Scientist: The target is the Ni/Fe hydrogenase formation protein.

Target sequence: MCLAVPGKVVAIEDGADPLTGLIDFGGVRKQACLEYVPDVRVGEYVIVHVGFALQRLDEESALASLKLFEELGLLEEEFGDAWQQAAREAGEPAPAGHPDGGSEAR

Starting minibinder sequence: SYAEEILAIRASAKDDDDLARILKAKIDDYIEFFKSLLRKAAAAGDERRMFILRNFIRNLEDSKVNGERVVERRKNQ

Predicted complex (target, then binder):
Amino acid sequence: MCLAVPGKVVAIEDGADPLTGLIDFGGVRKQACLEYVPDVRVGEYVIVHVGFALQRLDEESALASLKLFEELGLLEEEFGDAWQQAAREAGEPAPAGHPDGGSEAR
Amino acid sequence: SYAEEILAIRASAKDDDDLARILKAKIDDYIEFFKSLLRKAAAAGDERRMFILRNFIRNLEDSKVNGERVVERRKNQ
Repeated sequence: MCLAVPGKVVAIEDGADPLTGLIDFGGVRKQACLEYVPDVRVGEYVIVHVGFALQRLDEESALASLKLFEELGLLEEEFGDAWQQAAREAGEPAPAGHPDGGSEAR
Repeated sequence: SYAEEILAIRASAKDDDDLARILKAKIDDYIEFFKSLLRKAAAAGDERRMFILRNFIRNLEDSKVNGERVVERRKNQ
């Protein structure tokens, strides 16, 4: 629920105080407060925690962290139903079963 | 949703300094969680995971300074 997760800024809401944006977490999109990174731009990555974008993160680091979190099952644990629902709408089995992003051993 | 969670956190904070303190505490909890994952990666000899986790932890530590800088700017305006 409160995992710190990198996400890509895909939209910044005009007129929001000070800034609110839409963040993409590998197919799951949620709003976040951009107050702590007020100079962020669409296309950049931020670490989001408790609905706050806390820190800019370079693309290479963000993608590596997201891939690791997926491998460890942390994205499914954090975004569960939304992540699974997005995969169903795409017609792909996102939880393909064994070690591809699951951590059933946990 | 996230908007409700953000409003709840702001409602529980007395001012910008208190909000920064609350967020730092939450960040510290996650730093400890990721340090436990780092220890597991080290025990497994998984250098790729170690590198990624160390870098992510460092960014989390750095993020605590961003909140203080935003609060300082708002006090000066």

All structures and binding changes here are computed predictions, not lab measurements.

What does F to Y at position 56, in the binder's third helix, do?

Colleague: The mutant ranks about the same, so the start remains the running best. Both rings nestle among target P6, I47, L57, S65 and F69. Tyrosine trades packing against target A4 for a hydrogen bond to its backbone, with no evident benefit.

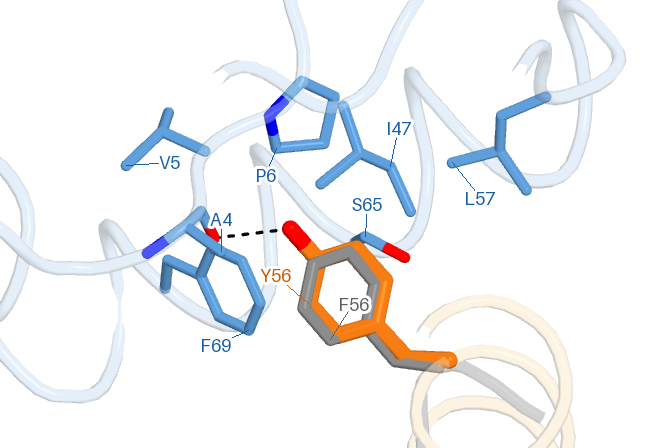
F to Y at position 56, with the old side chain gray, the new one orange, and target residues including A4, P6 and F69 blue. Here and below, any dashes link polar atoms that lie close in one sampled model; some don't hold up in repeat predictions, and the text doesn't count them.

Scientist: And L to F at position 53, in the same helix?

Colleague: It ranks far worse and is dropped. Leucine rests against target L68, whereas the mutant cannot be placed reliably. The bulkier ring may not fit there.

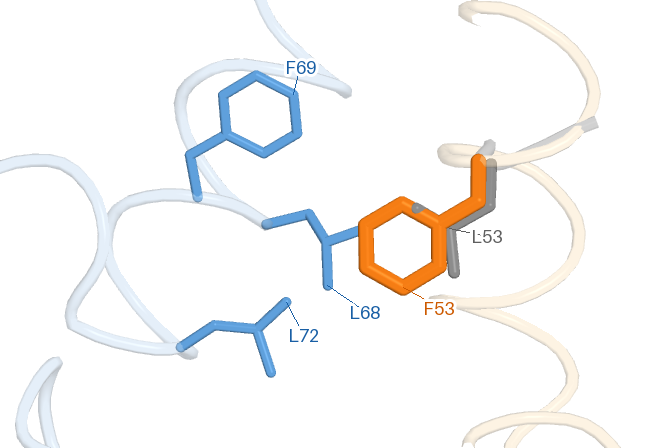
L to F at position 53, overlaid on the earlier design's pose beside target L68, F69 and L72.

Scientist: What about F to I at position 56?

Colleague: That is a far poorer predicted binder, so F56 stays. No dependable pose emerges. A shorter, branched side chain probably cannot fill the space around target P6, I47 and F69 as either aromatic ring does.

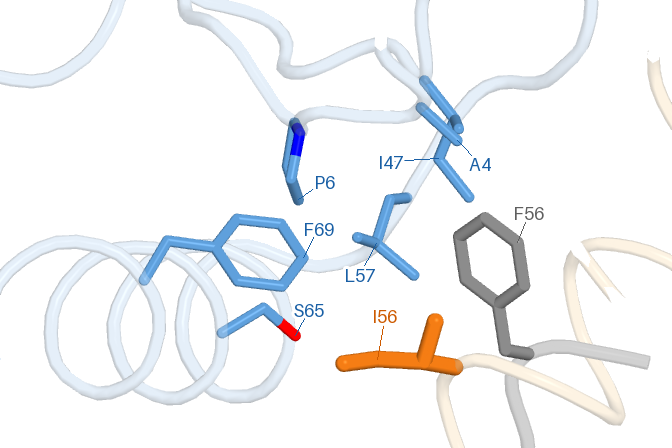
F to I at position 56, with target P6, I47, L57 and F69.

Scientist: How about Y to A at position 30, in the second helix?

Colleague: This mutant is expected to be a far stronger binder and becomes the running best. Tyrosine touches target C2, L3 and H49 and hydrogen-bonds to the C2 backbone. Alanine keeps only the H49 contact, while binder K26 gains a backbone hydrogen bond to that histidine and binder Y2 reaches target A32. Removing the ring plausibly lets the helix settle closer.

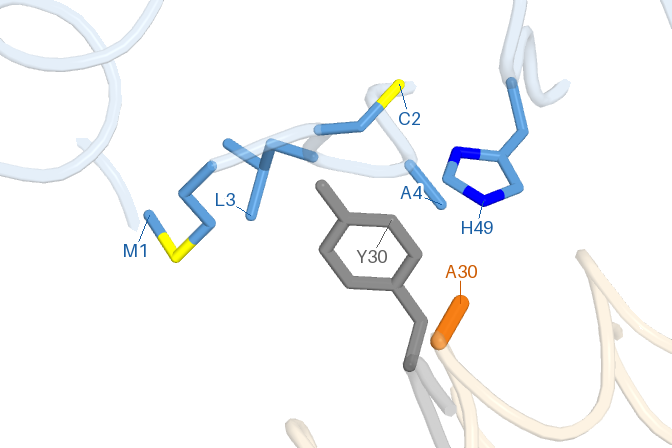
Y to A at position 30, with target C2, L3 and H49.

Scientist: With binder A30 in place, what does N to H at position 59 do?

Colleague: The ranking barely moves, and N59 stays. From the third helix, asparagine leans on target L57. Histidine also reaches target Q55, but that seems to add little.

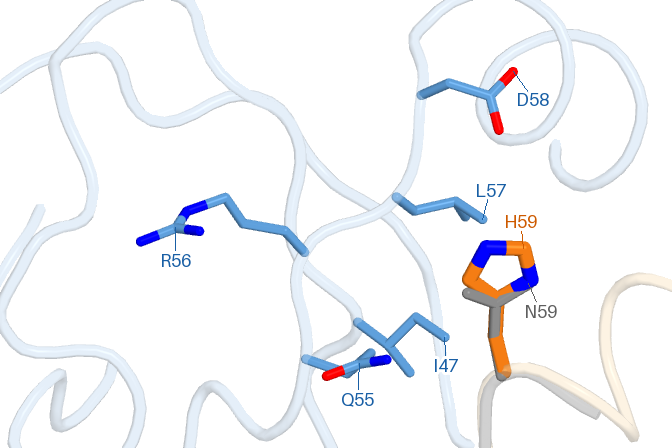
N to H at position 59, near target Q55 and L57.

Scientist: In the first helix, what about E to Q at position 5?

Colleague: It ranks about level and is not kept. Glutamate lies against target V50, while its neutral counterpart only grazes V50 and G51. The charge appears dispensable.

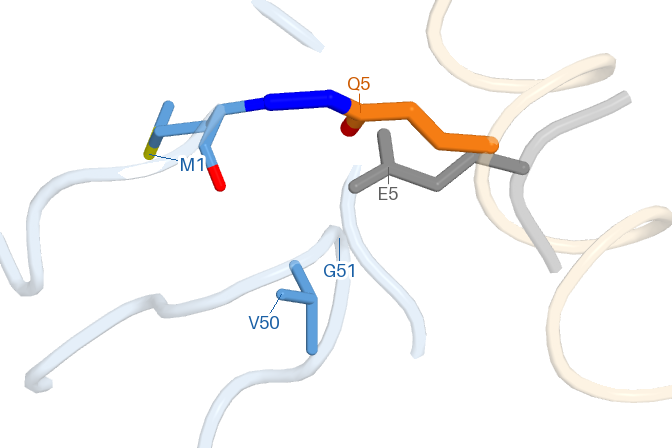
E to Q at position 5, with target M1, V50 and G51.

Scientist: And E to R at position 5?

Colleague: Predicted binding is much the same, so E5 remains. Arginine makes no lasting target contact, though binder I6 picks up target A32 and C33. Tolerating a reversed charge suggests this position contributes little.

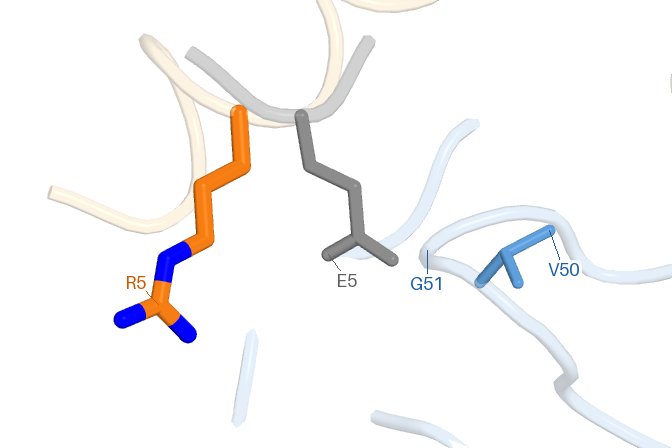
E to R at position 5, with target V50 and G51.

Scientist: What does E to I at position 5 give?

Colleague: A comparable predicted binder, leaving the running best unchanged. Isoleucine keeps the contact with target V50, but pairing these nonpolar side chains brings no apparent advantage.

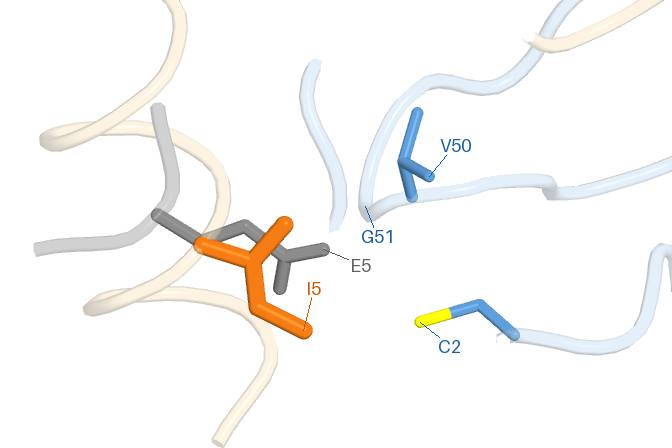
E to I at position 5, with target C2, V50 and G51.

Scientist: Further along that helix, how does R to Y at position 10 fare?

Colleague: It ranks about the same, and R10 stays. The salt bridge to target E35 gives way to packing against target P18 and F52. One interaction may compensate for the other.

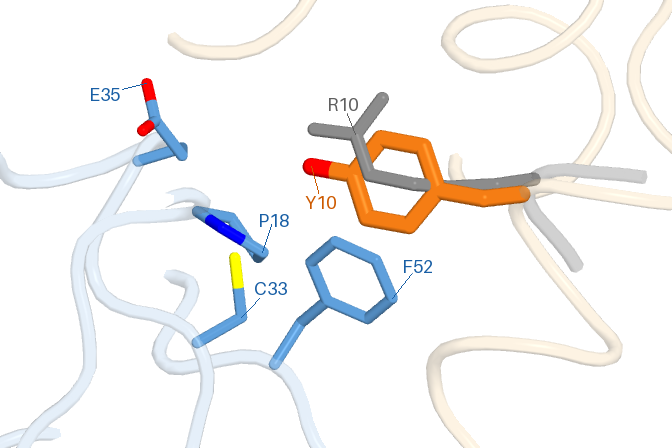
R to Y at position 10, with target P18, E35 and F52.

Scientist: What about L to R at position 60, in the third helix?

Colleague: It is expected to be a far weaker binder and is discarded. Leucine only brushes target A4 and I47, and the mutant's placement is uncertain. Lost contacts hardly explain so large a drop, but burying a long, charged side chain in nonpolar surroundings might.

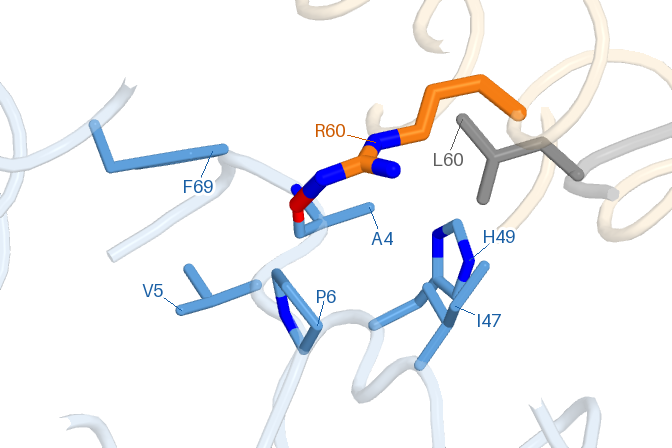
L to R at position 60, with target A4, I47 and H49.

Scientist: And E to D at position 5?

Colleague: The ranking holds steady, so E5 is retained. The shorter acid still meets target V50 and adds target M1, again suggesting that contacts from here matter little.

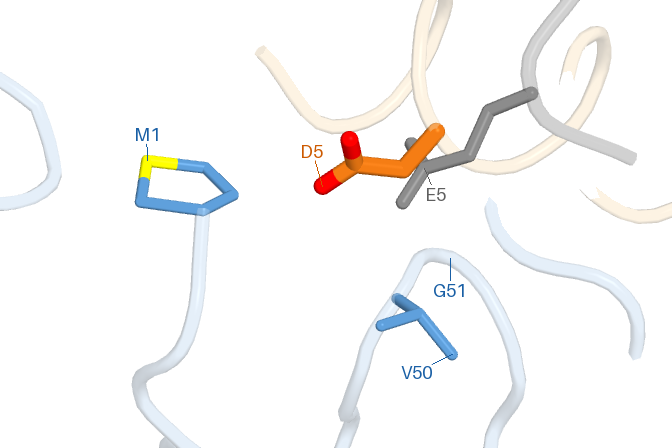
E to D at position 5, with target M1, V50 and G51.

Scientist: What does F to Y at position 56 do now that the binder carries A30?

Colleague: It ranks alongside the running best, which keeps F56. Tyrosine preserves the ring's packing and adds a hydrogen bond to the backbone of target A4. That bond may only repay the cost of stripping water from the hydroxyl.

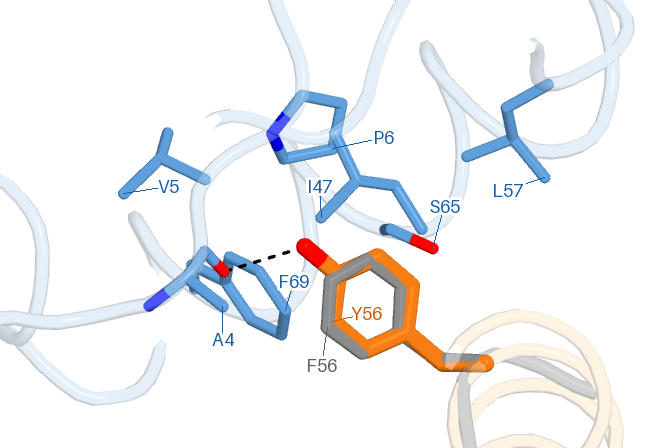
F to Y at position 56, among target A4, P6, I47 and F69.

Scientist: How about F to M at position 34, in the second helix?

Colleague: Expected binding is similar, and F34 stays. Phenylalanine touches target L3 and F69, methionine only F69. A flexible nonpolar side chain seems sufficient here.

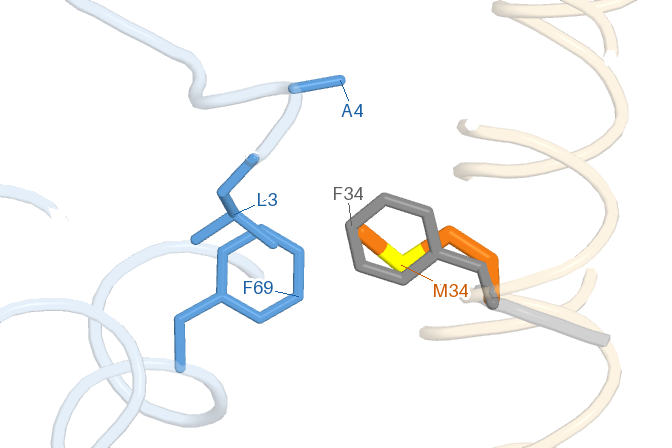
F to M at position 34, with target L3, A4 and F69.

Scientist: And N to S at position 66, in the third helix?

Colleague: That mutant ranks about equally and is not carried forward. Serine keeps the hydrogen bond to target Q55 but loses the one to the backbone of target L54, which therefore looks nonessential.

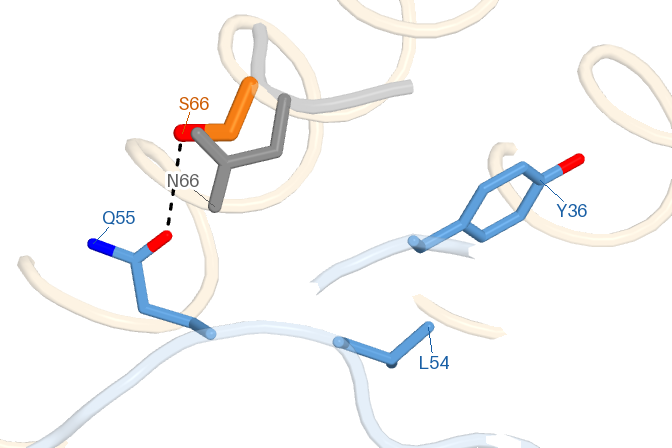
N to S at position 66, with target Y36, L54 and Q55.

Scientist: What does I to A at position 6, in the first helix, do?

Colleague: It gives a better predicted binder, the new running best. In the previous best, isoleucine touches target G51, whereas alanine meets both G51 and F52. Binder Y2 shifts from target Q31 and A32 to F25 and hydrogen-bonds to target E78. Binder N66 swaps its bond to target Q55 for one to the backbone of target Y36. The smaller side chain probably lets the binder seat more snugly.

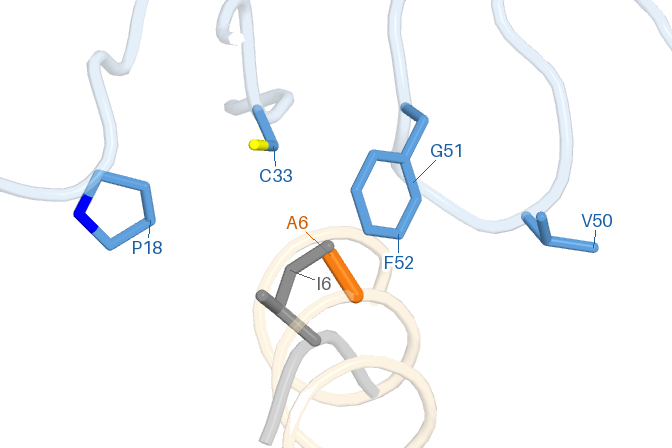
I to A at position 6, with target V50, G51 and F52.

Scientist: With both alanines in place, what about K to H at position 26?

Colleague: The ranking is essentially unchanged, so K26 stays. From the second helix, either residue rests on target V50 and makes a backbone hydrogen bond to target H49. A backbone interaction can survive a change of side chain, which may explain the tie.

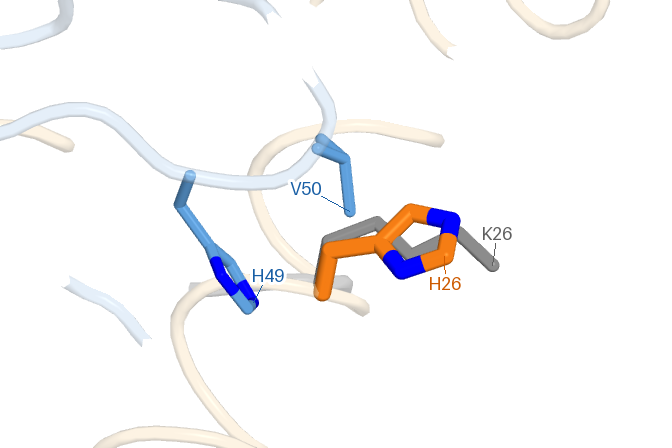
K to H at position 26, with target H49 and V50.

Scientist: And F to Y at position 56 on this running best?

Colleague: It is an equivalent predicted binder, and F56 remains. The ring keeps its neighbours, tyrosine hydrogen-bonds to the backbones of target A4 and V5, and binder L60 settles against target I47. Filling the pocket with a ring appears to matter more than these additions.

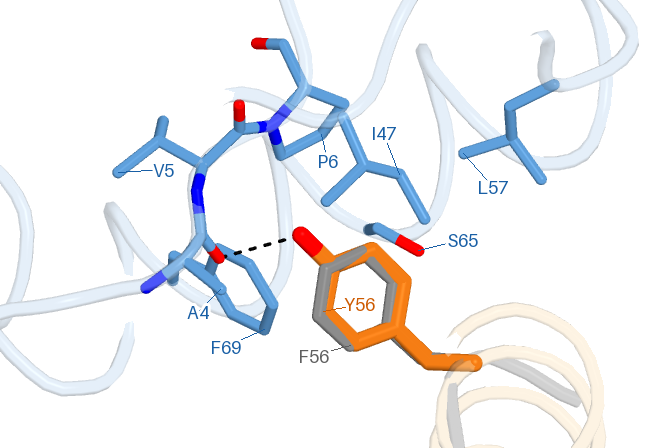
F to Y at position 56, with target A4, V5, P6 and I47.

Scientist: Which design ranks best overall?

Colleague: The one combining Y to A at position 30 with I to A at position 6. It ranks far better than the start, and its interface is predicted with confidence.

Its sequence: SYAEEALAIRASAKDDDDLARILKAKIDDAIEFFKSLLRKAAAAGDERRMFILRNFIRNLEDSKVNGERVVERRKNQ

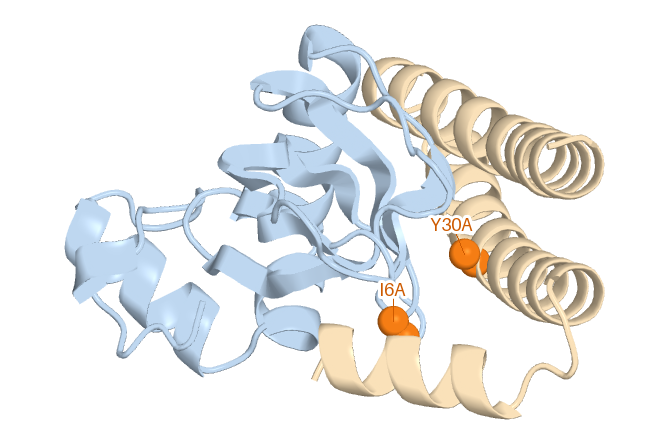
The whole final complex, with the target pale blue, the binder pale orange and side chains that differ from the start as orange spheres.

Scientist: So what does this target want from a binder?

Colleague: The predictions favor a close-fitting, largely nonpolar face. That means small side chains at binder positions 6 and 30, opposite target G51, F52 and H49, and an aromatic ring, F or Y, at binder position 56, among target P6, I47 and F69. Leucine suits binder positions 53 and 60. Binder I9, L19 and L23 also surround target F52, and binder R48 and R49 pair with target E71, though no mutant tests them.

Binder positions 5, 10, 26, 34, 59 and 66 tolerate the substitutions tried, so an extra contact alone promises little. The predictions argue against the bulk of isoleucine at 6, tyrosine at 30 and phenylalanine at 53, against replacing the ring at 56 with isoleucine, and against arginine at 60.